The target is a DUF4065 domain-containing protein from Lachnospiraceae, possibly just one domain of it: MYSALDVSKYIIKRCNETGYTISNLKLQKILYFVQAEFLVCTGRVCFPENIQAWDFGPVVPEVYHRYKVYGSANIPYVRMGCGVRISSRDRELMNGIIDECSQYSASRLVEITHNQDPWRNAYRPYMDNVITPESIKRYFGEE

The starting minibinder has this sequence: SRKVIFRWLVKDLKRALERFKKGEITPEQFEDMMMIVEEFRQEGLDEEYDDEDKKMAEEQMEILEELEAIIDEFEEEEDDD

A model of the two together, with the target as the first chain:
């Protein structure tokens, strides 16, 4: 289990190293799908922080606020802090999601999440409802 | 698997087909979702799927067959209306 901020740094690092664009909005969608992949493949969350249903899809608020300074612009590569260790197996899960999501715009990813039950069932205007790990696992793990 | 999101999208479209057959969504709503899945297929999977890497193709082929079956069934149901 990793913090959402550490997972975010890994995503940003890979995107910049691979030539993928990465904005705050796209970062939030990638975090969401990484969490879903971990719940489906391992039965456990990748990060313990809550994901909330916002107007533009699933958001991890702590990460959103950390990168809000960049607005809609690409997030530049920043040095990862020392001591961030993600296992090779967990990197494989993350990389699969990062690479696949990077084929698409943030707005396309938002549209995908709007048509899936975890966001749709949690979303209420003017509220910050949590998209629970249980709802994610149920939807994406369903046969 | 690097095709995880695409597999989830095809499952989403299958769920949408069942709702369409029940009258819970319109043909236009189904077509909007189908367009999302088709764009994802064309931009991501076609580029890698059409390459010479036949060892990666089995899972992709199964997903594509399911997608085609869903679309075929939608077109048959739409023609009844």
């Amino acid at each position: 289990m990793y913090s959402a901020l550490d997972v975010s740094k890994y995503i940003i690092k890979r995107c910049n190293e691979t030539g993928y664009t990465i904005s705050n909005l796209k970062l939030q969608k990638i975090l969401y799908f990484v969490q879903a992949e971990f719940l489906v493949c391992t039965g456990r969350v990748c990060f313990p922080e809550n994901i909330q249903a916002w107007d533009f899809g699933p958001v991890v608020p702590e990460v959103y606020h950390r990168y809000k300074v960049y607005g809609s612009a690409n997030i530049p590569y920043v040095r990862m802090g020392c001591g961030v260790r993600i296992s090779s197996r967990d990197r494989e899960l993350m990389n699969g999601i990062i690479d696949e999501c990077s084929q698409y715009s943030a707005s396309r990813l938002v549209e995908i999440t709007h048509n899936q039950d975890p966001w749709r069932n949690a979303y209420r205007p003017y509220m910050d409802n949590v998209i629970t790990p249980e709802s994610i696992k149920r939807y994406f793990g369903e046969e | 698997s690097r095709k995880v999101i695409f597999r989830w999208l095809v499952k989403d479209l299958k769920r949408a087909l069942e709702r369409f057959k029940k009258g819970e969504i319109t043909p236009e709503q189904f077509e909007d979702m189908m367009m999302i899945v088709e764009e994802f297929r064309q931009e991501g999977l076609d580029e890698e799927y059409d390459d010479e890497d036949k060892k990666m193709a089995e899972e992709q082929m199964e997903i594509l067959e399911e997608l085609e079956a869903i679309i075929d069934e939608f077109e048959e149901e739409e023609d009844d209306d």

The site is mostly helical. It includes the target's hydrophobic F33, I97, I112 and F140, its charged E37, E100, R108 and E111, and loop residues such as Y104, Q116 and E142. The binder faces it with its first two helices.

All structures here, and all judgments of whether binding rises, falls or holds, are computed rather than measured. Each round mutates the parent sequence, meaning the best design so far, and the parent stays in place unless a variant beats it. Mutations always name binder residues.

Binder D32, in helix 2, has no stable contact with the target. Is binding tighter or looser after D32S? Neither, really, according to the prediction. Serine makes no lasting contact either, so the charge removed here probably matters little to the interface.

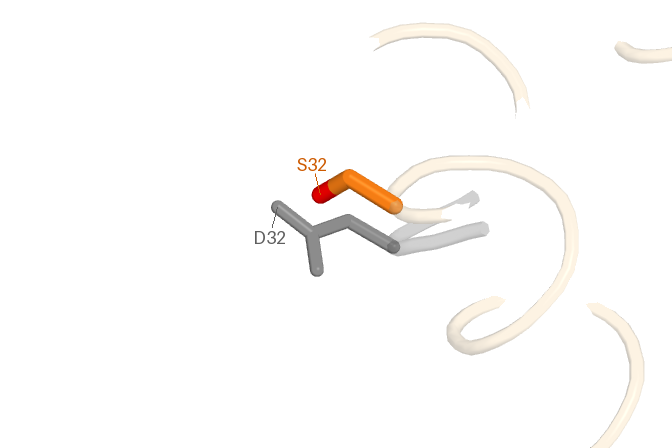
D32S, with no target residue near enough to draw; close-ups show the old side chain in gray, the new one in orange and target residues in blue. Here and below, any dashes link polar atoms that lie close in one sampled model; some don't hold up in repeat predictions, and the text doesn't count them.

Binder W8, in helix 1, rests against target F33, A36, E37 and F140 and hydrogen-bonds to the F140 backbone, while I70, in helix 3, stays off the target. Where does the W8F, I70A variant stand relative to the parent sequence? Far behind in predicted binding. No reliable bound arrangement emerges. A smaller ring could weaken the interface and a shorter side chain at 70 could loosen the binder's fold, but this round cannot separate the two.

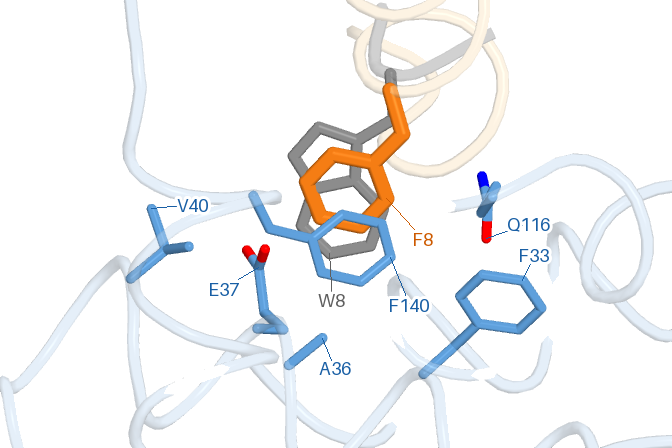
W8F beside target F33, A36, E37, V40, Q116 and F140.

Binder F40, in helix 2, lies against target E100, Y104 and I112, with a backbone hydrogen bond to Y104. What does F40V do to binding strength? Predicted strength increases. Valine nestles against target Y104, R108 and I112. Elsewhere, binder K3 reaches target E100 and Q103, while binder I5, D12 and R15 each lose some contact. The smaller side chain may let the helices settle more comfortably. F40V joins the parent sequence.

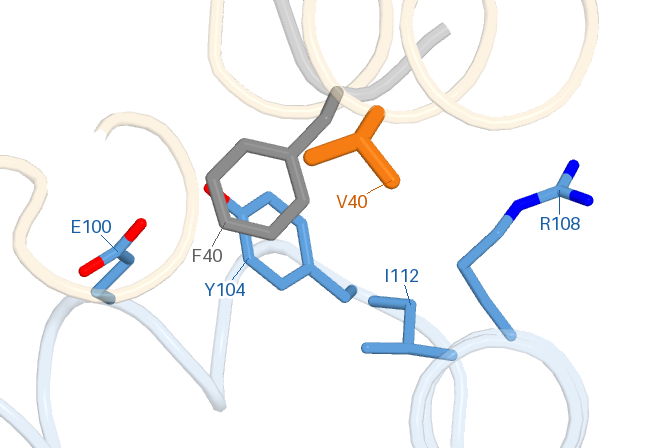
F40V among target E100, Y104, R108 and I112.

Binder K11, in helix 1, only grazes target E142, and D32 still has no partner. Does the variant with K11R and D32S bind more tightly or more loosely than the parent sequence? More tightly, as modelled. Arginine hydrogen-bonds to the backbone of target Y139, F140 and E142 and lies against F140, while serine stays out of contact. Since D32S alone was neutral earlier, the likely cause is arginine's broad guanidinium group, which can serve several backbone carbonyls at once. Both mutations are carried forward.

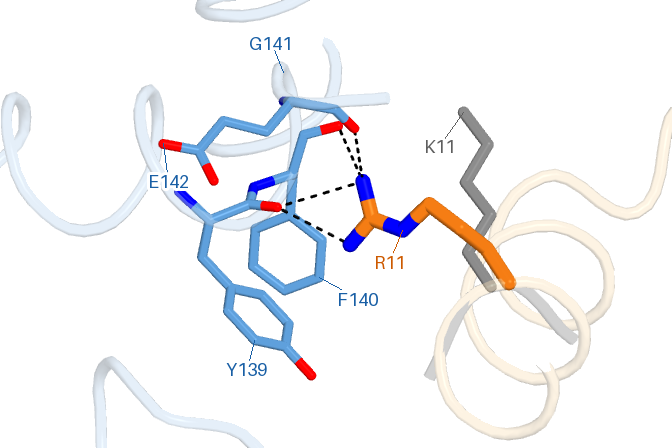
K11R beside target Y139, F140, G141 and E142.

Binder I5, in helix 1, sits against target F33, I97 and E100, and its backbone hydrogen-bonds to E100. Is binding impaired by I5L? Yes, it is predicted to weaken. Leucine keeps F33 and E100 but trades I97 for Y104 and I112, and binder V40 and E43 lose contacts. Moving the side chain's branch point probably alters the fit enough to disturb helix 2.

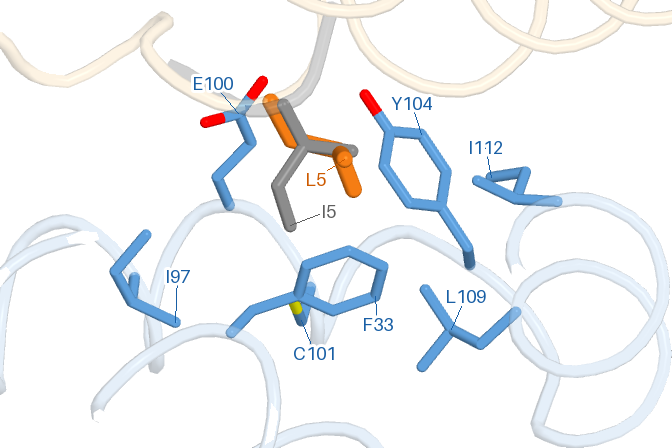
I5L among target F33, I97, E100, C101, Y104, L109 and I112.

Binder K3, in the loop before helix 1, leans on target E100, and I5 touches target F33, I97 and E100. Is K3A with I5L an improvement on the parent sequence? No, it is a predicted step backward. Alanine scarcely reaches E100, and leucine again shifts toward target Y104 and I112. I5L is unfavorable alone, so the effect of K3A remains unclear.

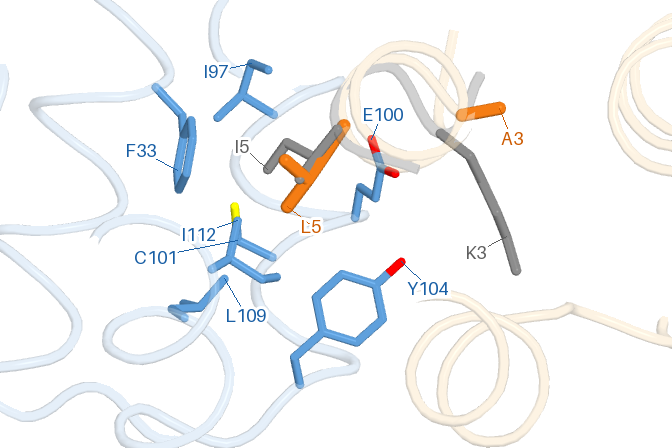
I5L in the variant that also carries K3A, with target F33, I97, E100, C101, Y104, L109 and I112.

Binder Q29, in helix 2, makes no persistent target contact. Tighter or looser binding after Q29L? Looser, by the prediction. Leucine just brushes target N115, and binder E43 loses its hydrogen bond to the target S105 backbone. A largely exposed hydrophobic group may be unhelpful, but the contacts offer no clear explanation.

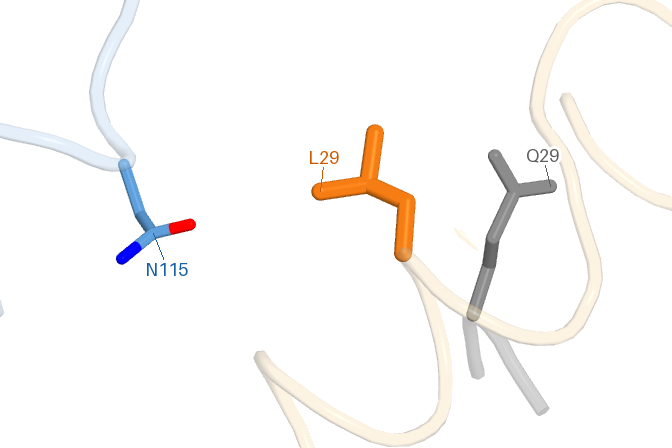
Q29L near target N115.

Binder L9, in helix 1, rests on target I112, and the binder's loop residue E47 hydrogen-bonds to target Q103. Where does L9R with E47D stand against the parent sequence? Far behind in computed binding. Arginine still touches I112 and hydrogen-bonds to target Y104, but binder V40 loses its hold on target Y104, R108 and I112. The shorter aspartate no longer reaches Q103. A long, charged side chain may be crowding a hydrophobic patch, though either mutation could contribute.

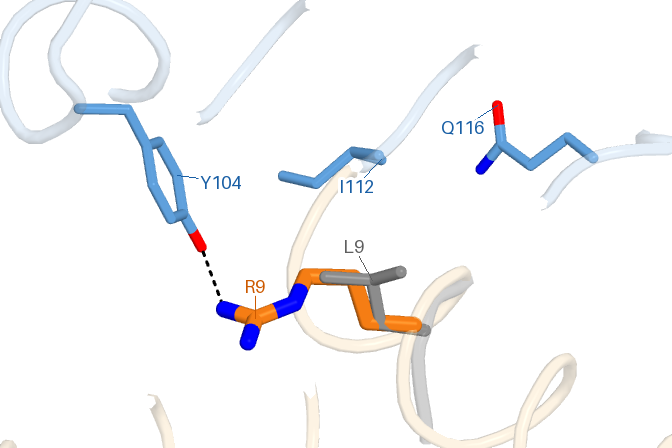
L9R with target Y104, I112 and Q116.

Binder I5 occupies the space by target F33, I97 and E100. What is the impact of I5F on binding strength? Predicted strength falls sharply. The ring keeps F33 and E100, leaves I97 and spreads to target C101, Y104, L109 and I112, while binder K3, V4 and R11 lose contacts. As with leucine, touching more residues does not mean fitting better, and the extra bulk probably nudges helix 1 out of place.

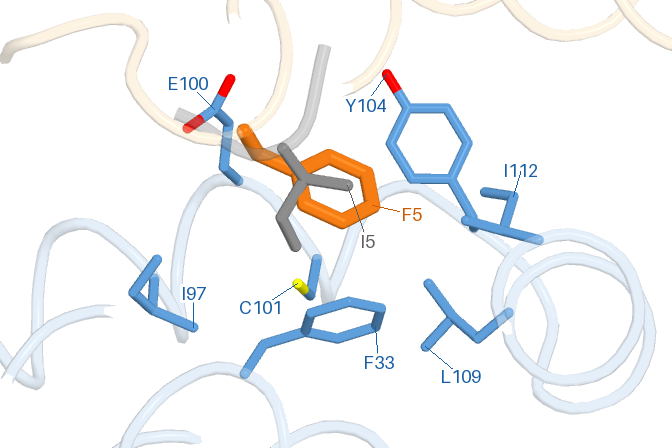
I5F surrounded by target F33, I97, E100, C101, Y104, L109 and I112.

Binder D12, in helix 1, hydrogen-bonds to target Q116 and Y139, while I5 meets target F33, I97 and E100. Does the I5L, D12G variant bind more tightly or more loosely than the parent sequence? More loosely, in the model. Leucine shifts as before, glycine hardly meets Y139, and binder R11 loses part of its grip. Glycine gives up the side-chain hydrogen bonds and tends to destabilize helices, but I5L alone could account for the decline.

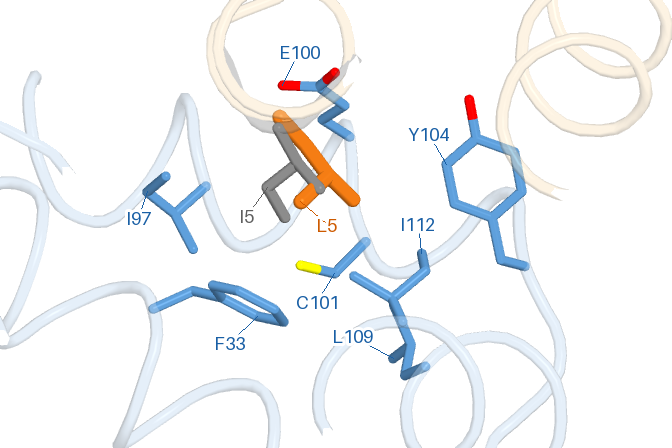
I5L with target F33, I97, E100, C101, Y104, L109 and I112.

Binder I36, in helix 2, lies against target E111. Is binding impaired by I36M? No, predicted binding is preserved. Methionine extends to target I112 and N115 as well, suggesting room for a flexible side chain but little reward for it. Binder E43 loses its bond to target S105 here too, so that loss alone need not be costly.

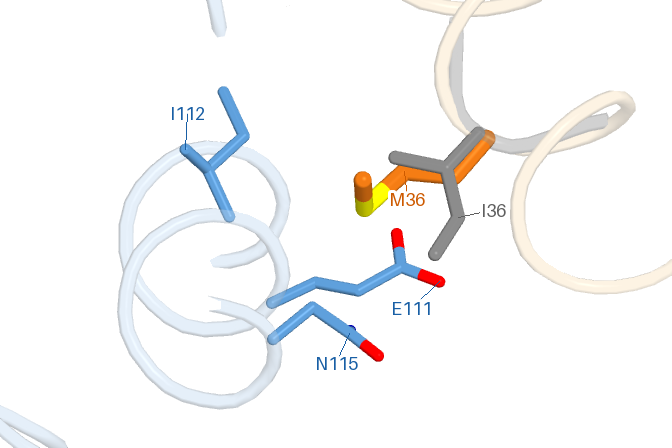
I36M beside target E111, I112 and N115.

Binder W8 spans target F33, A36, E37 and F140. Is W8F on its own an improvement on the parent sequence? No, predicted binding takes a step backward. Phenylalanine retains only F140, and binder I5 and R11 also lose some packing. A single ring seems too small to cover the surface that tryptophan bridges.

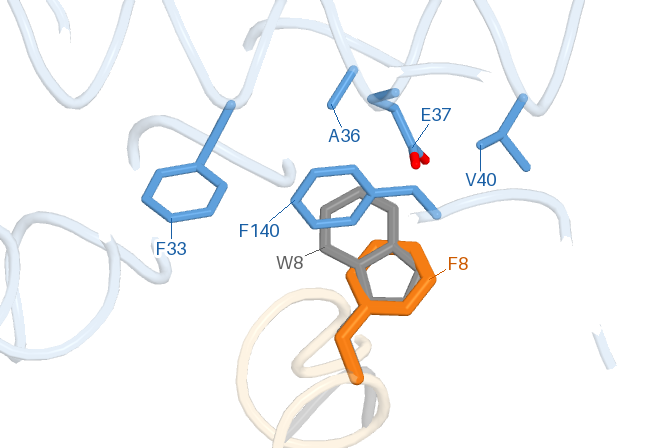
W8F with target F33, A36, E37, V40 and F140.

Binder L9 touches target I112, and R11 holds the backbone of target Y139, F140 and E142. Tighter or looser binding after L9S with R11M? Much looser, the prediction says, and no trustworthy placement is found. Serine offers little hydrophobic surface, and methionine cannot donate arginine's hydrogen bonds. Either loss could be responsible.

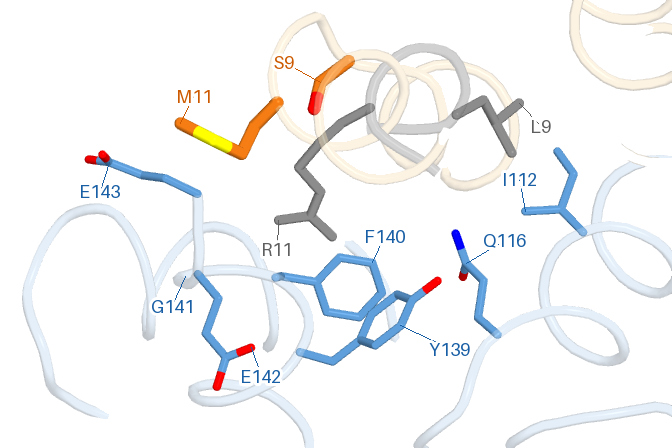
L9S and R11M laid onto the earlier design's pose, with target I112, Q116 and Y139 through E143.

Binder V4, in helix 1, contacts target E37 and I97 and makes a backbone hydrogen bond to target E100, while D12 bonds to target Q116 and Y139. Where does V4K with D12E stand relative to the parent sequence? Far behind in predicted binding. The binder docks differently, with lysine off the target and glutamate against target F56. Adding a charge by target I97 or lengthening the acid may spoil the original fit, but neither is tested alone.

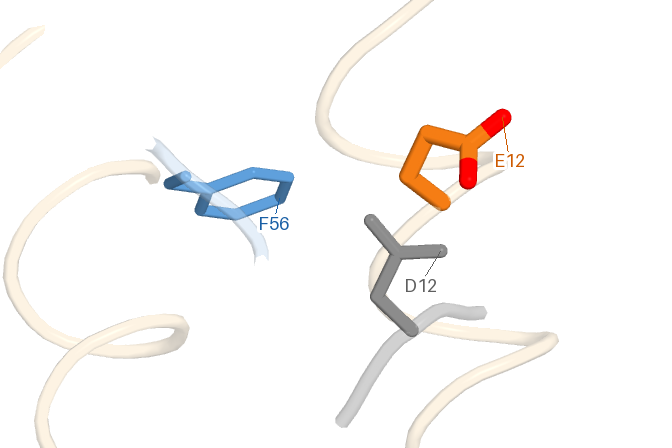
D12E near target F56, with the old binder laid onto the new pose.

Binder E47, in the loop after helix 2, hydrogen-bonds to target Q103. How does E47M affect binding strength? Computed strength decreases. Methionine still lies against Q103 but cannot replace the carboxylate's hydrogen bond, which suggests that this edge of the site prefers a polar partner.

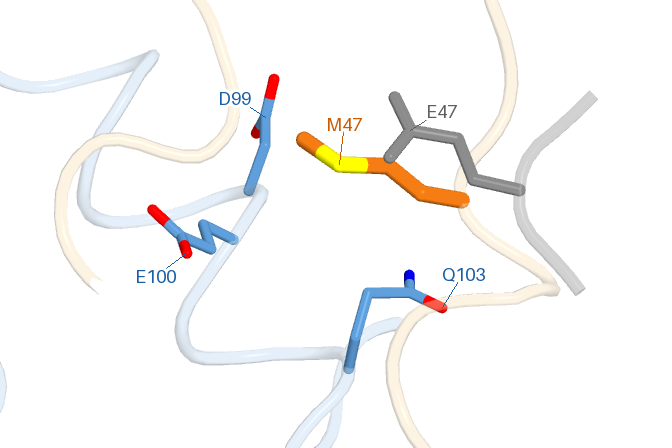
E47M beside target D99, E100 and Q103.

Binder E43, in helix 2, forms a salt bridge with target R108 and a hydrogen bond to the target S105 backbone. Does E43N bind more tightly or more loosely than the parent sequence? Much more loosely, as predicted by the model. Asparagine loses both interactions and rests on target Y104, and binder V40 also parts from R108. Glutamate's reach and negative charge probably hold this end of the helix in place.

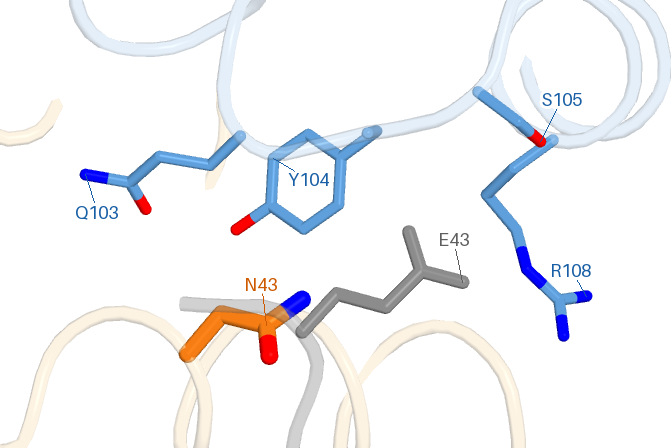
E43N with target Q103, Y104, S105 and R108.

Binder V40 fits against target Y104, R108 and I112. Is binding impaired by V40I? Yes, the prediction is for weaker binding. Isoleucine touches the same residues, so the contacts do not explain the drop. Given that valine also beat phenylalanine, space here may simply be tight.

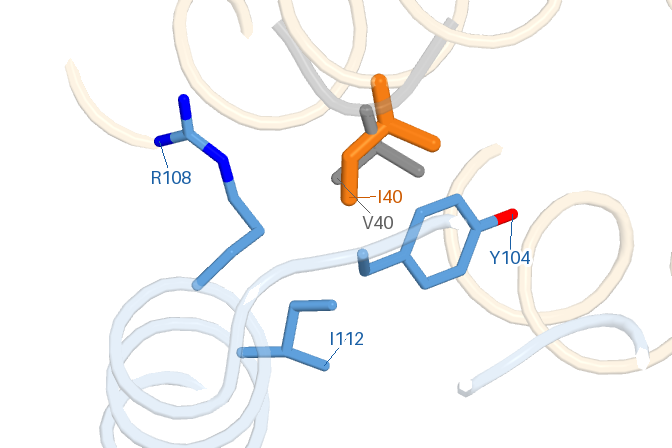
V40I among target Y104, R108 and I112.

Binder W8 covers target F33, A36, E37 and F140, and G44, in helix 2, sits just within reach of target Q103 and Y104. Is W8H with G44M an improvement on the parent sequence? No, it is a large predicted step backward. The binder adopts another orientation, where histidine hydrogen-bonds to target E111 and methionine finds no steady partner. A smaller, more polar ring may forfeit the hydrophobic anchor, although new bulk at 44 could also interfere.

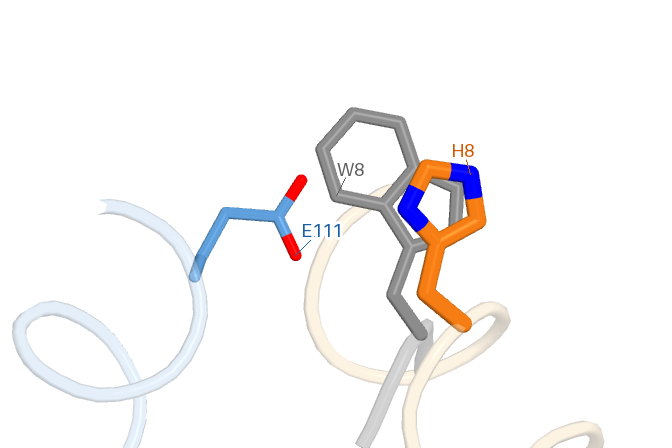
W8H near target E111, with the old binder laid onto the new pose.

Binder E39, in helix 2, forms a salt bridge with target R108 but also lies near the like charge of target E111. Tighter or looser binding after E39Q? Neither, really, in the prediction. Glutamine still touches R108 and hydrogen-bonds to it. Losing the salt bridge may be offset by relief from the repulsion.

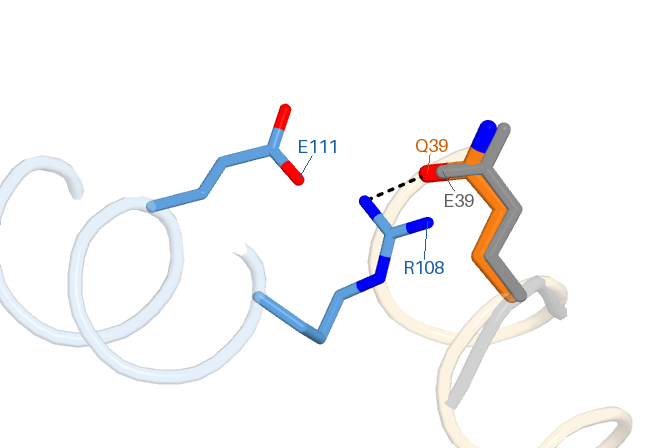
E39Q with target R108 and E111.

The best design overall carries K11R, D32S and F40V. It is predicted to bind better than the starting design, with a confidently modelled interface.

Its sequence is: SRKVIFRWLVRDLKRALERFKKGEITPEQFESMMMIVEEVRQEGLDEEYDDEDKKMAEEQMEILEELEAIIDEFEEEEDDD

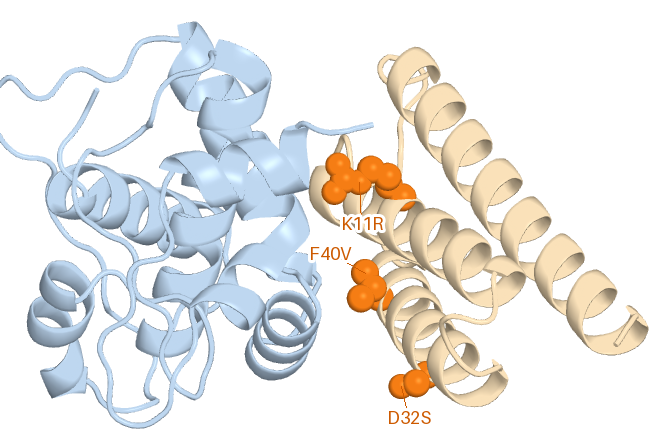
The final complex, with the target in pale blue, the binder in pale orange and side chains that differ from the start as orange spheres.

The predictions favor a closely fitted hydrophobic center. On binder helix 1, that means tryptophan at 8 across target F33, A36, E37 and F140, and isoleucine at 5, rather than leucine or phenylalanine, against target F33 and I97. On helix 2, a compact valine at 40 suits target Y104, R108 and I112. Binder V4 and L9 look worth keeping, though they were changed only alongside other residues.

Around this center, the predictions favor polar side chains with the right reach: arginine at 11 for the backbone near the target's C terminus, glutamate at 43 for target R108 and S105, and glutamate at 47 for target Q103. Aspartate at 12 pairs with target Q116 and Y139, on less direct evidence. Binder positions 32, 36 and 39 tolerate the substitutions tried. The changes to avoid are shrinking the ring at 8, adding bulk at 5 or 40, shortening and neutralizing the acid at 43, and putting hydrophobic side chains at the peripheral positions 29 and 47.